Reading a nanobody interface on SirB1, one substitution at a time

The target is a SirB1 N-terminal domain-containing protein from the Klebsiella/Raoultella group, possibly just one domain of it.

Target sequence: MRSLADFEFNKAPLCDGMVLISELIRDDFPTGYVQDELERLLSLAQEEIATSWDQERQLERLLELFYHEWGFRDSHGVYRLSDALWIDKVLINRQGSAASLGAIVLWIAQRMSLRWCR

The site combines helical residues, including Y33, E37, E47, E48, E69, K89 and I92, with loop residues such as P30, W70, R73 and R94. It offers nonpolar patches among charges of both signs.

The binder is a 120-residue nanobody, numbered sequentially along its chain rather than by an antibody scheme.

Starting sequence: QVQLQESGGGLVQPGGSLRLSCTASESISSLVSIGWYRQISGKERELVARIAGRSDYTDYSDSVKGRFTITRDNTKNTVYLQMNSLKRGDTAVYYCNAMLQTRRYQYEIWGQGTQVTVSS

Structure prediction before any mutation:
Amino acid sequence: MRSLADFEFNKAPLCDGMVLISELIRDDFPTGYVQDELERLLSLAQEEIATSWDQERQLERLLELFYHEWGFRDSHGVYRLSDALWIDKVLINRQGSAASLGAIVLWIAQRMSLRWCR
Amino acid sequence: QVQLQESGGGLVQPGGSLRLSCTASESISSLVSIGWYRQISGKERELVARIAGRSDYTDYSDSVKGRFTITRDNTKNTVYLQMNSLKRGDTAVYYCNAMLQTRRYQYEIWGQGTQVTVSS
């Protein structure tokens, strides 16, 4: 397991940093579940998005998959705002804050070698 | 199409226990997740507990942590909600909910609901 001392915050995706901090703060953080689910979402994106498409088309399709077809959305009526920030809860509930949703999309986009402009 | 059959609701005294069951018409391991929401009269539907389809990861609302336990039996395609130390505030209609992912689409399926009433 990656330690905080080994993590290079300025070079790694935001989602990886959120996972490491979550592991430090929460004893019950389900790192394996989060990693498996992120890899599964990446695989789904790779099946739907051809590397031969130009970068803009690939990114547009990823955003359509994530927000419209996979059902990730901004939290409405979520009982606790902290739930919207925890990556594990965002993944199982498909709801989160702009920051946590963006971190997941960015994680996928970076593994697909897509340029991300926020 | 996946269908959900709920059972196990009823009337119970404060401090008592109930066990809800929800049986899916397809394998639970093919679901993203399955679990329970509830609707307390006059309020919006809220998450109670949810378990991932392919792992043992569970998520509970704070109001039920330590009192409720969600488990699944893949051989019966059934998820259970063990509700202990019930309080009057737990009175609600409890709905089974499954979240599914095809190659392209995510969608949710809901059960019909089962009434749980906590009353002395």

Each variant is built on, and compared with, the best design so far, the incumbent. All structures and effects on binding are computed estimates that have not been tested experimentally.

What does Q106G do in CDR3? Result: predicted binding is stronger, and the variant becomes the incumbent. Glutamine lay against target W70 and shared a backbone hydrogen bond with E69, while glycine makes no lasting contact. The nanobody repositions, and its S33, R50 and Q101 gain hydrogen bonds to the target's I92 backbone, N93 and R40, respectively. Glycine's small size and flexibility may permit this better seating.

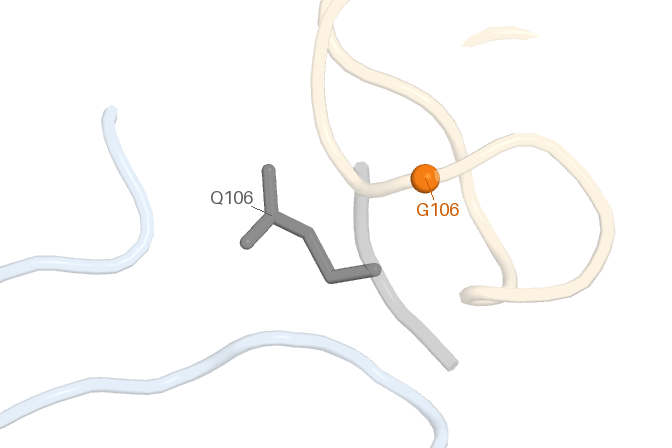
Q106G, with the old binder laid onto the new pose, the old side chain gray and the new residue orange; target residues, blue in close-ups, are too distant to draw here. Only one of the repeated predictions is pictured each time, with dashes for its possible hydrogen bonds; the text goes by what most predictions agree on, which may be fewer bonds.

How does S33L fare in CDR1? Result: the predicted effect is strongly negative. Serine sits against target I92 and hydrogen-bonds to its backbone. With leucine, the complex cannot be modelled reliably, so the cause is uncertain, but a bulkier side chain with no hydroxyl plausibly spoils a close fit.

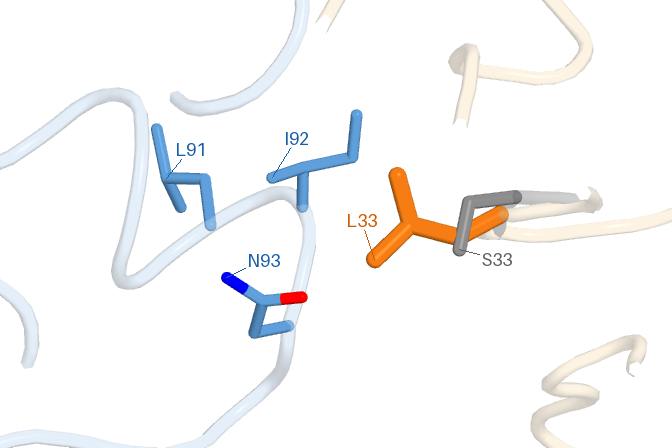
S33L laid onto the earlier design's pose, with target L91, I92 and N93.

What about M99L in CDR3? Result: the modelled interface improves, and the substitution is carried forward. Methionine rested on target R94, and leucine reaches N93 as well. Arginine's hydrocarbon stem can support a nonpolar neighbor, and branched leucine may fit it more snugly than flexible methionine.

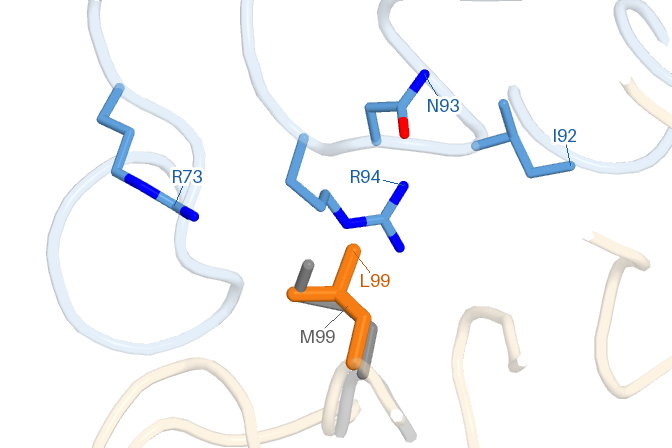
M99L with target R73, I92, N93 and R94.

What follows from Y57Q in CDR2? Result: it is predicted to be beneficial and joins Q106G+M99L in the incumbent. Tyrosine touched target P30, Y33, D88 and I92, with a hydrogen bond to D88. Glutamine retains only P30 and Y33. The pose adjusts, bringing binder D62 against target R80 and binder Q101 against target W70. The benefit may come from that overall fit, since the local contacts shrink.

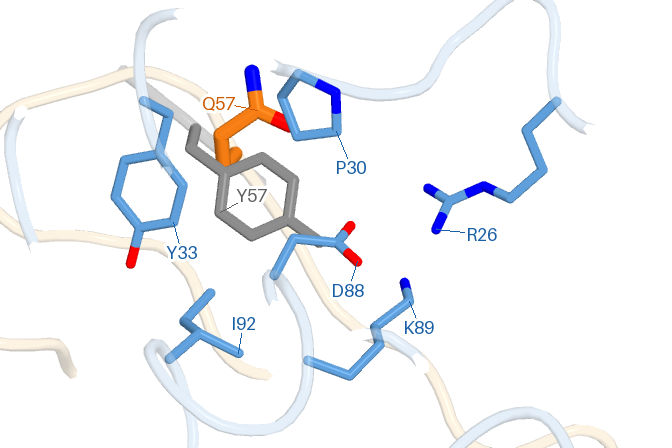
Y57Q with target R26, P30, Y33, D88, K89 and I92.

How does CDR2 respond to R54W? Result: predicted binding is much weaker. Arginine forms a salt bridge with target E37 while lying against the like-charged R40. Tryptophan touches Y33, D36 and E37 and hydrogen-bonds to E37, but cannot pair charges. The binder also moves, pulling its Q101 off target L44 and W70. The salt bridge seems to be worth more than the new aromatic packing.

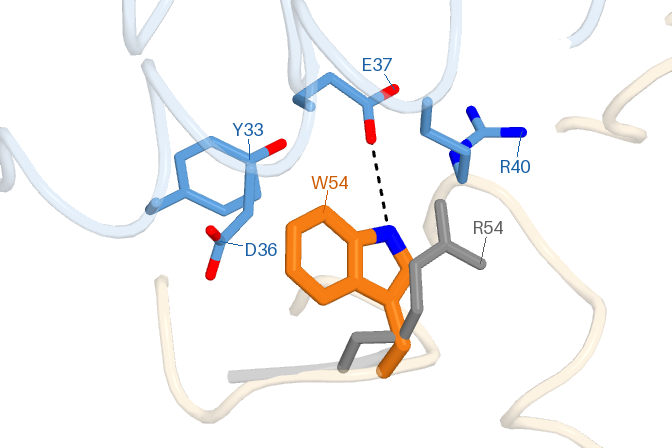
R54W with target Y33, D36, E37 and R40.

What happens with G106T in CDR3? Result: it is expected to hurt. In the incumbent, glycine now has a backbone hydrogen bond with target E69. Threonine keeps it, adds one to R94 and leans on W70, while binder Q101 loses its own contact with W70. Both glutamine and threonine touch that ring and fare worse than glycine, suggesting that this space is best left open.

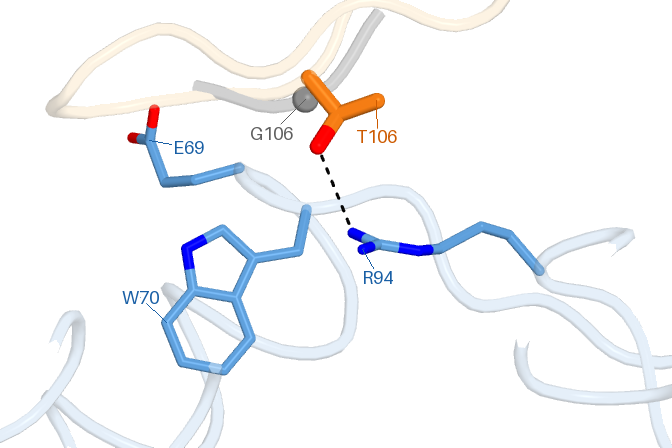
G106T with target E69, W70 and R94.

What is the effect of A52D in CDR2? Result: the modelled interface deteriorates sharply. Alanine nestles against target Y33 and I92. Aspartate keeps those contacts and hydrogen-bonds to Y33, but brings a negative charge near E37, and the pose changes. Charge repulsion and the cost of stripping water from a carboxylate in a nonpolar spot are likely contributors.

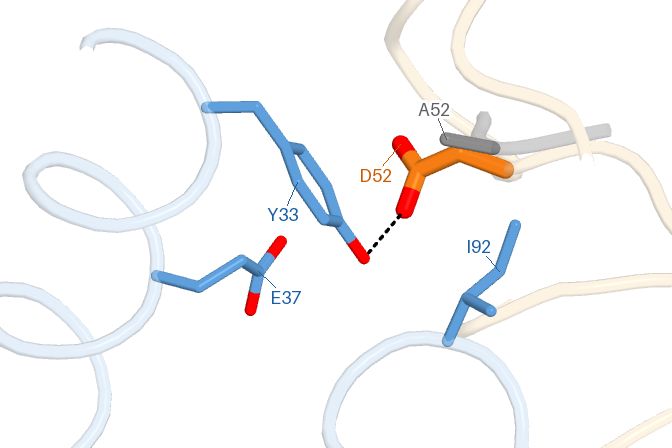
A52D with target Y33, E37 and I92.

And A52S at the same position? Result: the predicted effect is negative, though less severe. Serine only grazes target Y33 and I92, where alanine packed. Since even an uncharged hydroxyl is unfavorable, this spot appears to prefer a nonpolar side chain.

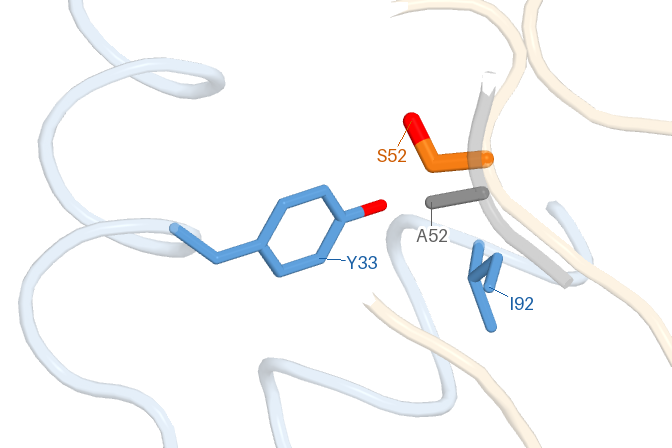
A52S with target Y33 and I92.

What does R104K do in CDR3? Result: predicted binding is weaker. Arginine lies along target E48 and E69 and forms a salt bridge with E69, despite the nearby positive R61, while its backbone hydrogen-bonds to W70. Lysine has the same charge yet holds no persistent contact, and binder Y105 also leaves E69. Charge alone is apparently not enough to keep this stretch seated.

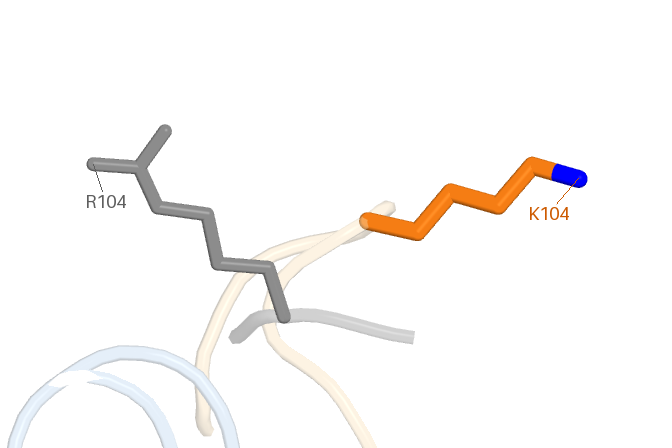
R104K with the old binder laid onto the new pose and no target residue near enough to draw.

How does Y105R fare next door? Result: it is predicted to be neutral, so the incumbent stays. Tyrosine's packing on target E69 gives way to a salt bridge, while binder R104 stops packing on that glutamate. The neighboring arginines may simply be sharing a partner.

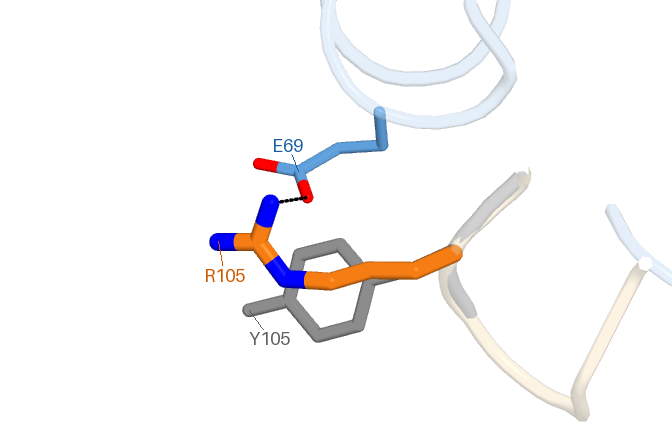
Y105R with target E69.

What about E108W in CDR3? Result: predicted binding is about the same, and the variant is set aside. Glutamate's salt bridge with target R73 disappears, and tryptophan merely brushes N93 and R94. That bridge seems dispensable, as charge pairs exposed to water often are.

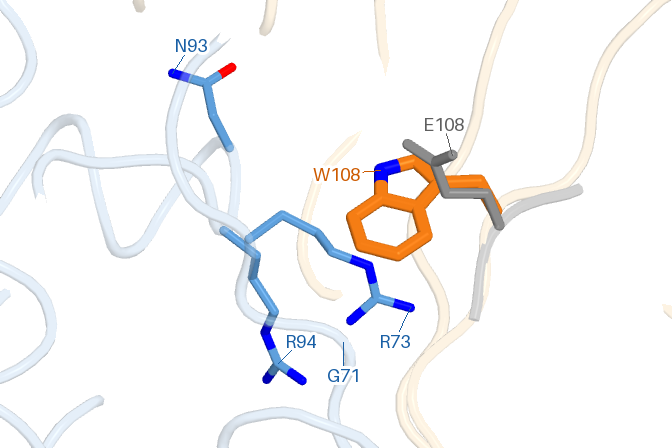
E108W with target G71, R73, N93 and R94.

What changes with Y105H in CDR3? Result: the modelled interface is no better or worse, and tyrosine stays. Histidine preserves the packing against target E69 and adds a hydrogen bond to it. As with arginine here, an extra polar interaction brings no evident gain, perhaps because water is an equally good partner.

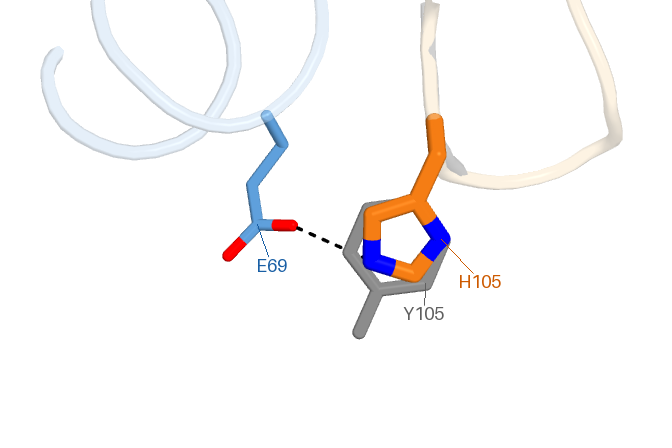
Y105H with target E69.

How does CDR3 take T102L? Result: the predicted effect is neutral, and the substitution is not kept. Threonine only skims target L44, and leucine finds no regular partner. Elsewhere, binder R104 gains a salt bridge with target E48 as binder D62 loses its bridge with target R80. Added hydrophobicity probably offers little without a surface to cover.

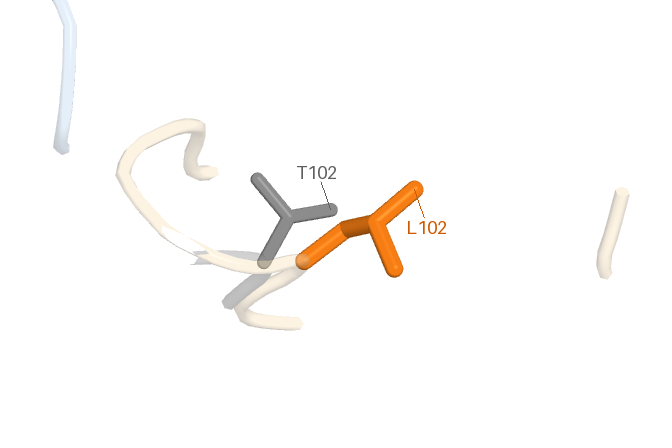
T102L, with no target residue near enough to draw.

What comes of S55R in CDR2? Result: it is predicted to be deleterious. Serine has only a glancing contact with target Y33, whereas arginine rests on G32 and Y33 and forms a salt bridge with D36. Binder R54 meanwhile moves away from target R40. The new contacts look favorable and do not explain the outcome.

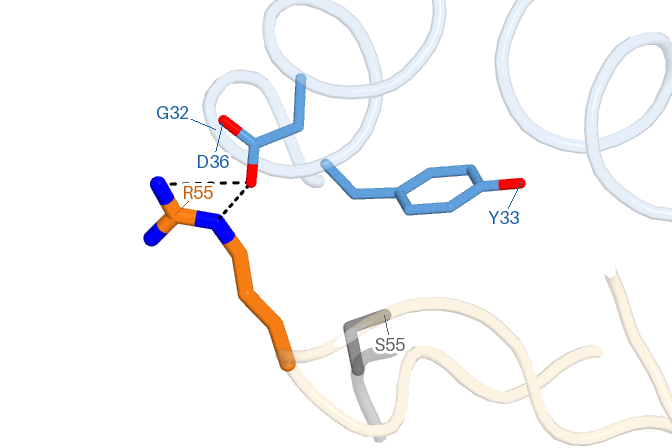
S55R with target G32, Y33 and D36.

What does L99F do in CDR3? Result: predicted binding is essentially unchanged, so leucine remains. In the incumbent, leucine packs against target R94. Phenylalanine does too and extends to G71, suggesting room for a larger nonpolar group but no reward for filling it.

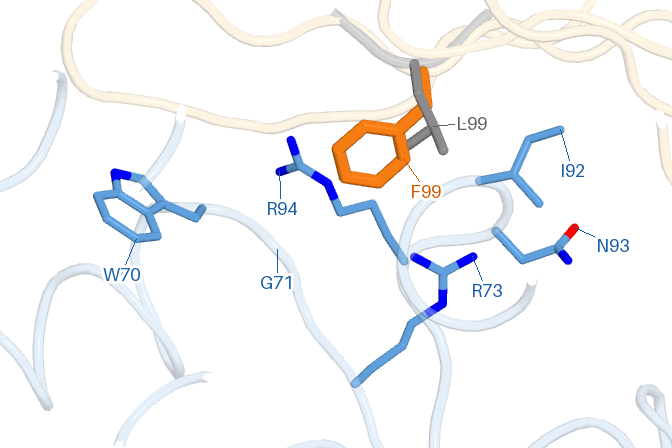
L99F with target W70, G71, R73, I92, N93 and R94.

How does R104T play out in CDR3? Result: it is expected to neither help nor hurt, and arginine is retained. Threonine gives up the salt bridge with target E69 but avoids the like charge of R61. It packs on and hydrogen-bonds to E48 and keeps the backbone bond to W70. Arginine and threonine both hold E48 and W70 while lysine does not, so those contacts may matter more than charge.

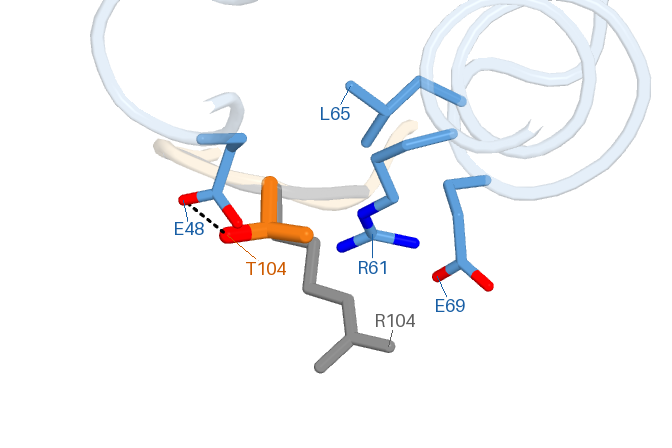
R104T with target E48, R61, L65 and E69.

What is the effect of S33N in CDR1? Result: predicted binding is far weaker. Asparagine can donate hydrogen bonds, as serine does to the backbone of target I92, yet no dependable pose emerges. With both a polar and a nonpolar replacement faring badly, size is a plausible constraint.

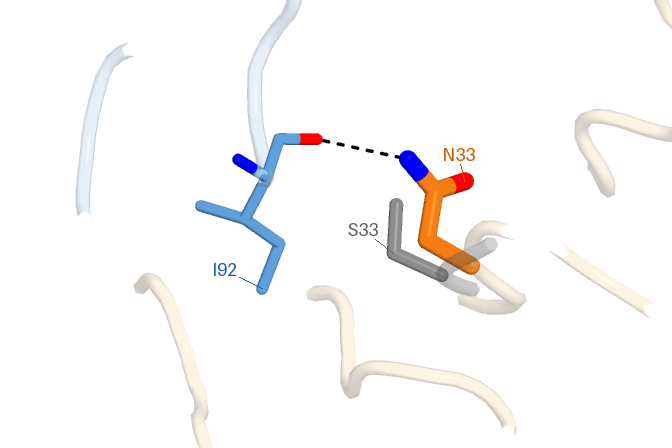
S33N with target I92.

What happens with E108D in CDR3? Result: the modelled interface deteriorates. Aspartate keeps the salt bridge with target R73, but binder R104 loses its packing and bridge with target E69. The shorter side chain may tug the loop out of place to reach R73, a constraint tryptophan would not impose, though the contacts leave this unsettled.

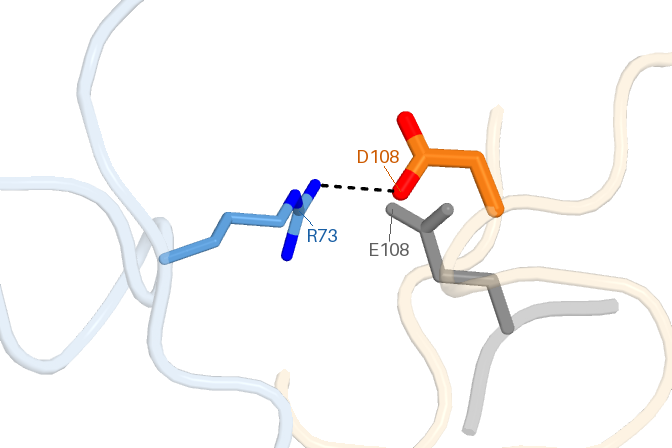
E108D with target R73.

How does R103F fare in CDR3? Result: it is expected to hurt. Arginine forms a salt bridge with target E47, while phenylalanine makes only slight contact with E69. The binder shifts, and its Q101 loses both the packing on target W70 and the hydrogen bond to R94. The charge pair may help position the whole loop.

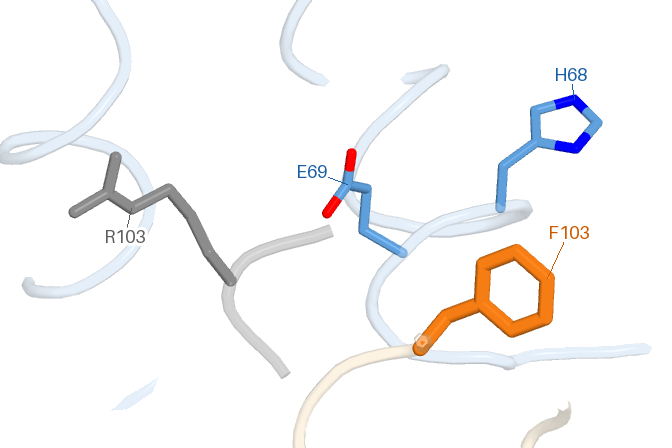
R103F with the old binder laid onto the new pose, showing target H68 and E69.

The best design overall is Q106G+M99L+Y57Q. Its predicted binding is much stronger than that of the starting nanobody, and its interface is modelled with confidence.

Final sequence: QVQLQESGGGLVQPGGSLRLSCTASESISSLVSIGWYRQISGKERELVARIAGRSDQTDYSDSVKGRFTITRDNTKNTVYLQMNSLKRGDTAVYYCNALLQTRRYGYEIWGQGTQVTVSS

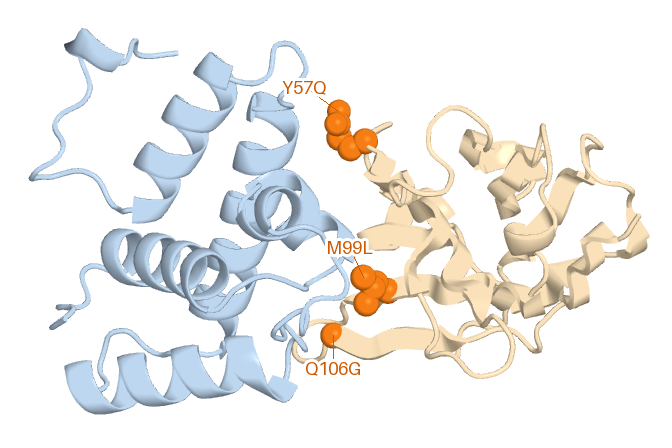
The whole final complex, with the target pale blue, the binder pale orange and the side chains that differ from the start as orange spheres.

So what does this target want? Around its Y33 and I92, the predictions favor compact binder residues: serine at 33 to bond with the I92 backbone, alanine at 52 for nonpolar packing, and glutamine over tyrosine at 57. They favor arginine at binder positions 54 and 103, facing target E37 and E47, and leucine or phenylalanine at 99 against target R94. Glycine is preferred at 106, while 104 takes arginine or threonine, both of which engage target E48 and W70. Binder D59, D62 and Q101 also support the modelled interface, at target K89, R80 and R94 respectively, but were never varied.

Binder positions 102 and 105 look tolerant, and 108 accepts tryptophan but not aspartate. The predictions argue against enlarging 33, adding polarity at 52, putting arginine at 55, or replacing the arginines at 54 and 103 with aromatics. They also caution against assuming that a charge-preserving swap is safe or that added contacts mean a better fit.